User: A lone histidine sits among the greasy and charged side chains of this site on a Fusobacterium protein, PTS sugar transporter subunit IIA. I have a 77-residue minibinder against it.

Target: MFEKKYIFRLNEKLTRDEVLETVGNKFYHDGIVTTGFVKAIQQREKDFPTGMILEKGTNIAISHTDDKYVIKDRIAIIIADNPVIFKSIENGENDIKCNIFFVMALTKENKNEILSAMADLFENYEDILKKFPLMTDEEILDILL

Starting binder: EEEEEEERRRRRRLILFAAFIVSIFLIFPGFDDEEIIEDVLEFLKKRGIIKDGDVFTEEDVKDYIELKLEKFKEKSQ

A model of the two together, with the target as the first chain:
């Protein structure tokens, strides 16, 4: 589900769609997704935004798209020095400035396991999530696995 | 005053989780609306976000899910 090579630490100022392309291209080259995933996830985020403000004020996003583009379940973790703008999942209008967010390639097989893992992360580990920029990749994976 | 703020945090948390769950379900074609509603409610109950038998809260979540599903179908056509 989570792997060290899918933890992206970005120090450039990039748009949402640029980040989705970078991650999606790596997923494609690694056999995680099929062709068309990048365009699909960019369009999905435009049409059905995923920006969220967690209970303690942490901004995140959970970009994903149709499972027909997905070969394997994988979640990329993006840690960006310059915030990336997402629109709100609740109403689609508010800007959510995300330094930490997720790009997800999901299949039907692990739907409930993934939902439980992400809910647990957001509900019980929000304080640690805020610290991801200061943690090693191994420390992050130890929390997530 | 504390009771009103706790209720507001509970409702915010409920909406946040409902939005998150529905967003994930919409990547899996082949589920009908009632299956999605039932699965979301079951997940929320299992995590203790809503209490089993809290009919008022369940109807609010159902209404929210139906609105999101209608919006998804409009853009997918």

Reply: Every structure and binding effect here is computed, not measured. Each candidate is compared with the parent, the best design so far.

User: Binder R12 forms a salt bridge with target E90, and loop residue F28 touches target D67, L106, T107, K108 and K111. Should I expect R12N/F28L to boost binding?

Reply: No, expect a steep decline, with no reliable predicted placement. Losing the charge, the ring or both could be responsible.

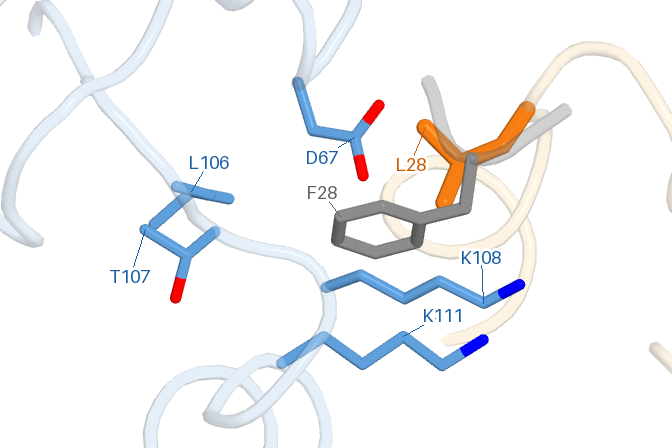
F28L near target D67, L106, T107, K108 and K111, with the old side chain gray, the new orange and the target blue. These views use one predicted model apiece and draw its polar contacts as dashes; the discussion ignores those that don't recur across predictions.

User: F43, in the binder's second helix, rests against target L115, S116 and A119. Does F43L undermine the parent's predicted binding?

Reply: Yes, it does, and the placement is uncertain. Leucine may fill this spot less well.

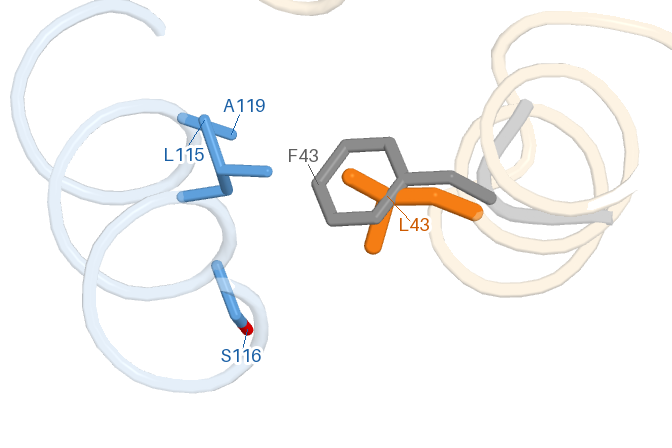
F43L beside target L115, S116 and A119.

User: In the binder's first helix, R13 pairs with target E123, and I27 touches target H64, T65, D66 and L106. Is binding better with R13M/I27A?

Reply: Yes, it is predicted to be better. M13 meets target E55, and A27 makes a backbone-to-backbone hydrogen bond with target D67. A smaller side chain may let the backbones approach, though neither mutation is isolated. Both carry forward.

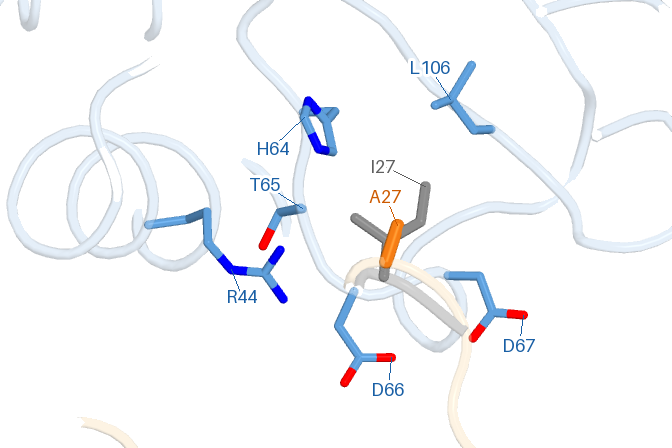
I27A near target R44, H64, T65, D66, D67 and L106.

User: Binder L26 hydrogen-bonds through its backbone to target R44, and third-helix F72 touches target F48. True or false: L26K/F72L binds less tightly than the parent.

Reply: True, far less tightly in the prediction. L72 still touches F48, but K26 only grazes R44. Like charges may repel, though either mutation could be costly.

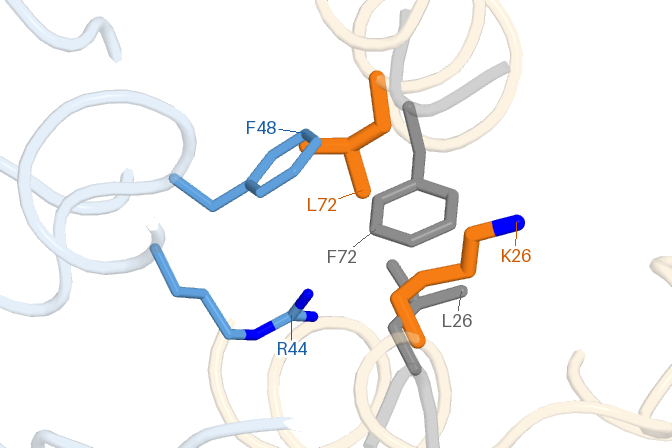
L26K and F72L with target R44 and F48.

User: Binder M13 lies against target E55. Rate M13L as positive, negative or null for affinity.

Reply: Negative, most likely. L13 makes no lasting contact, and binder F20 loses target M52 and A119. Methionine's longer reach may matter.

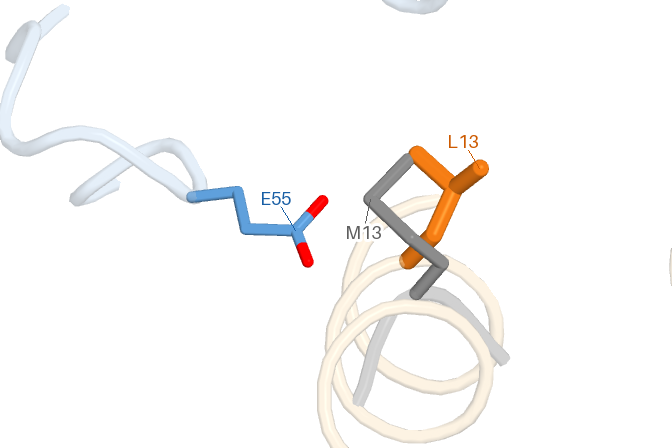
M13L near target E55.

User: Binder A19 touches target I89, and F28 lies along target D67, L106, T107, K108 and K111. Should I expect a boost from A19M/F28E?

Reply: No, expect a large decline, with no trustworthy modelled complex. Methionine may crowd I89, or glutamate may poorly replace the ring.

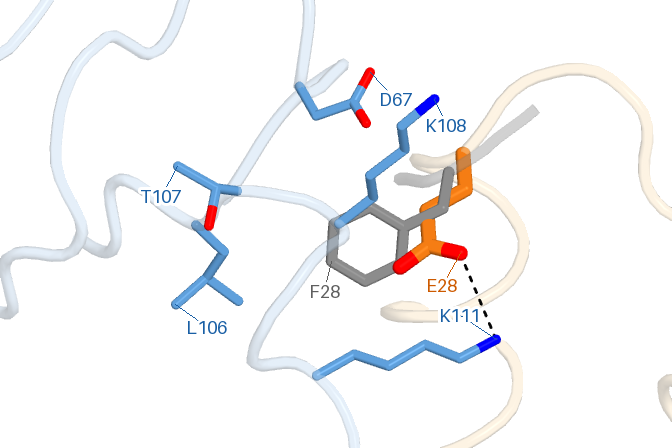
F28E near target D67, L106, T107, K108 and K111.

User: Does F28R alone, at that same patch, undermine the parent?

Reply: Yes, predicted binding falls sharply, and the placement is again uncertain. The patch probably favors a flat, nonpolar ring against its leucine and lysine carbon chains.

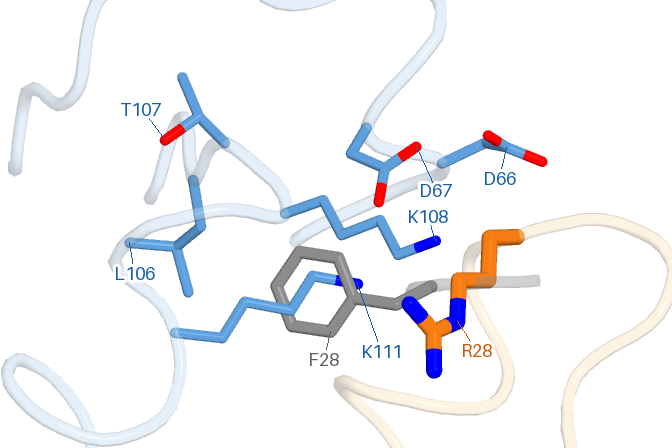
F28R near target D66, D67, L106, T107, K108 and K111.

User: Binder L16 touches target M52 and L54, while F43 covers target L115, S116 and A119. Does L16F/F43Y bind better?

Reply: No, it is predicted to bind far worse. F16 trades M52 for I53, and Y43 loses S116. Added bulk at either position may spoil the fit.

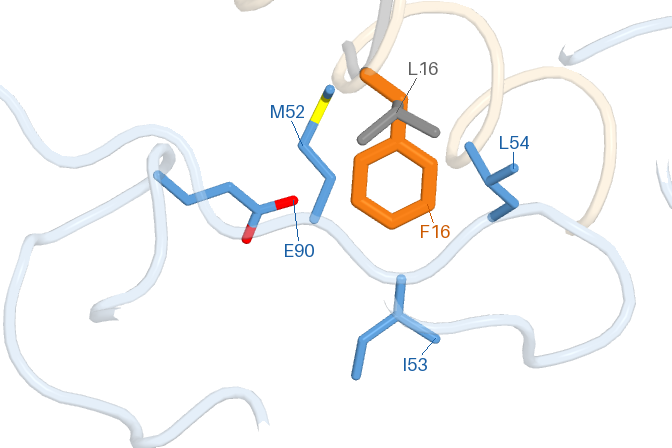
L16F near target M52, I53, L54 and E90.

User: Binder F25, in the first helix, touches target K111. True or false: F25Y binds less tightly.

Reply: False; it is predicted to bind far more tightly. Y25 hydrogen-bonds to K111 and lies against both it and target L115, while binder P29 regains a backbone hydrogen bond to target K108. Tyrosine seems to suit both lysine's charged tip and its greasy stem. F25Y joins the parent.

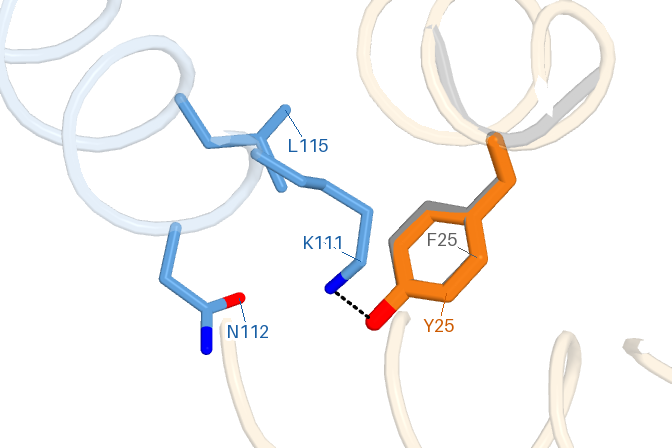
F25Y beside target K111, N112 and L115.

User: Binder A27 has its backbone bond to target D67. How does A27L rate for affinity?

Reply: Strongly negative, most likely. L27 touches target R44, H64, T65 and L106, but the D67 bond disappears, as does binder L26's bond to R44. Bulk probably holds the backbones apart.

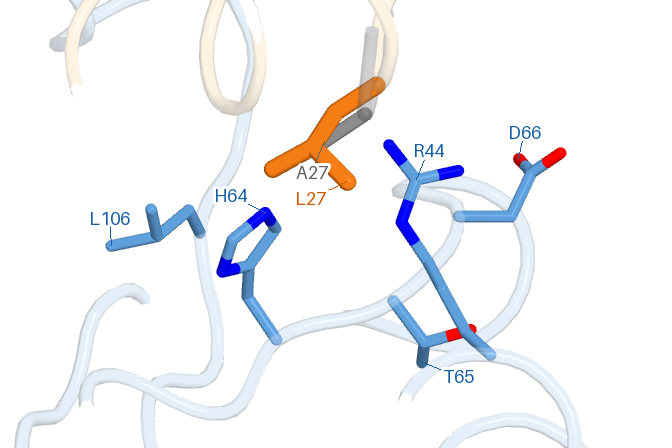
A27L near target R44, H64, T65, D66 and L106.

User: Binder F72 rests on target F48. Should I expect F72N to strengthen binding?

Reply: No, expect a decline. N72 still touches F48, so the contacts alone don't explain it; an aromatic partner may suit that ring better.

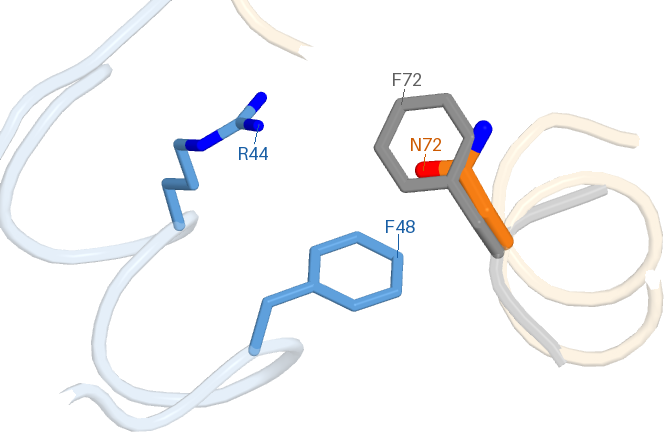
F72N near target R44 and F48.

User: Binder R47, in the second helix, forms salt bridges with target D120 and E123 and touches A119. Does R47Q undermine the parent?

Reply: Yes, predicted binding weakens. Q47 only brushes A119 and E123, and both bridges vanish. This acidic patch apparently favors a positive charge.

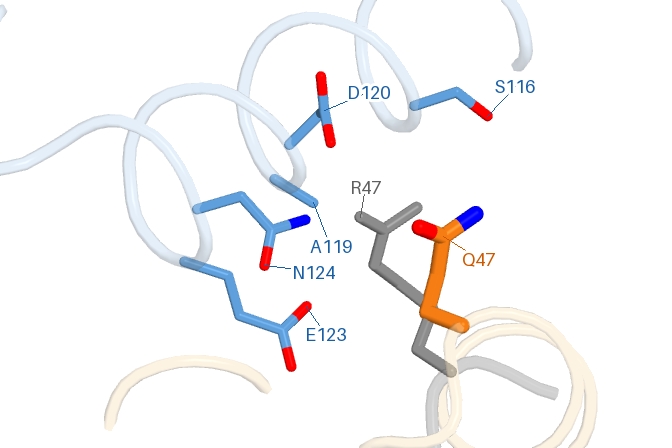
R47Q near target S116, A119, D120, E123 and N124.

User: Binder Y25 hydrogen-bonds to target K111 and touches L115. Is binding better with Y25E?

Reply: No, it is predicted to be worse. E25 forms a salt bridge with K111 but loses L115. Charge pairing seemingly cannot replace a ring with a hydroxyl.

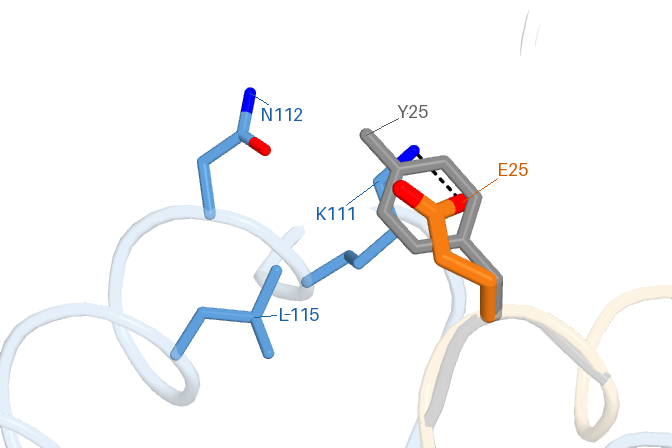
Y25E beside target K111, N112 and L115.

User: Binder A27 bonds to the backbone of target D67, and third-helix K68 to that of target I89. True or false: A27Y/K68R binds less tightly.

Reply: True, far less tightly by prediction, with no dependable placement. Crowding at 27 would agree with A27L, but K68R may contribute.

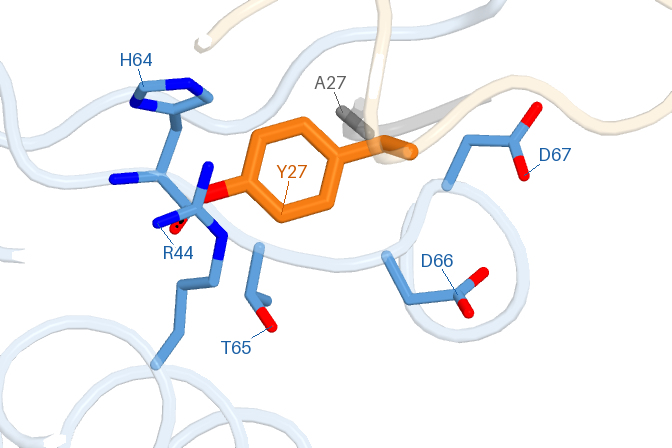
A27Y near target R44, H64, T65, D66 and D67.

User: Binder R47 bridges target D120 and E123. Rate R47Y for affinity.

Reply: Negative, most likely. Y47 touches target A119 and hydrogen-bonds to the backbone of target S116, but neither bridge survives. As with glutamine, the missing charge probably matters.

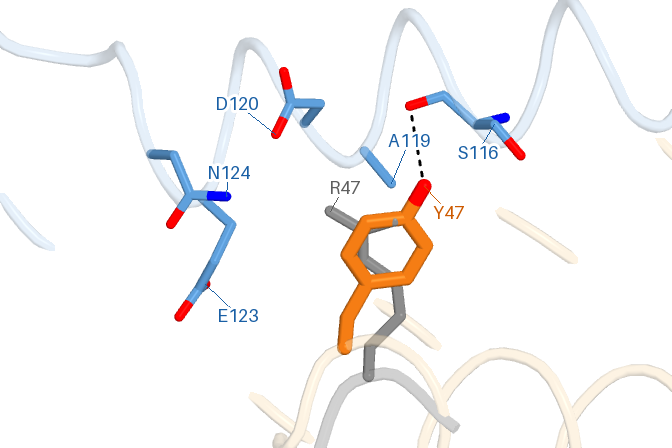
R47Y near target S116, A119, D120, E123 and N124.

User: Binder L26 has its backbone bond to target R44, and F43 touches target L115 and A119. Should I expect L26V/F43Y to boost binding?

Reply: No, expect a decline. V26 only skims target R44 and D66, and Y43 loses L115. Valine may disturb the helix, or the hydroxyl may displace the ring; their effects can't be separated.

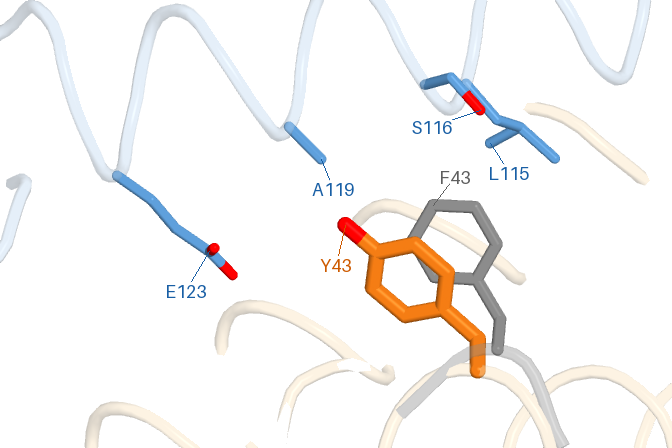
F43Y near target L115, S116, A119 and E123.

User: Which design comes out best, and what does this target want?

Reply: R13M/F25Y/I27A, predicted to bind far better than the start, with a confidently modelled interface.

Best design: EEEEEEERRRRRMLILFAAFIVSIYLAFPGFDDEEIIEDVLEFLKKRGIIKDGDVFTEEDVKDYIELKLEKFKEKSQ

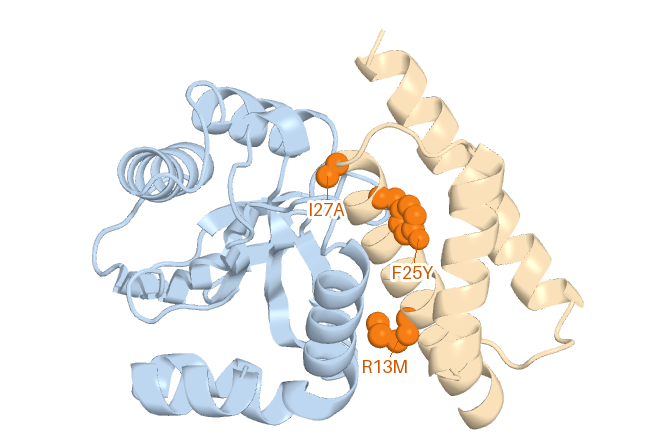
The final complex, target pale blue and binder pale orange, with side chains differing from the start as orange spheres.

The predicted interface centers on the binder's first helix. F20 nestles among target M52, I62, L115, M118, A119 and F122, while binder S23 and I24 meet the histidine, target H64. None of those three binder positions is varied here.

The predictions favor binder tyrosine at 25 for target K111, alanine at 27 for a close backbone approach to target D67, and phenylalanine at 28, 43 and 72. They also favor arginine at 47 for the target's acidic pair, and methionine over leucine at 13. They disfavor bulk at 27, small or charged replacements for the aromatic rings, and neutral residues at 47, even when the replacement makes a new contact.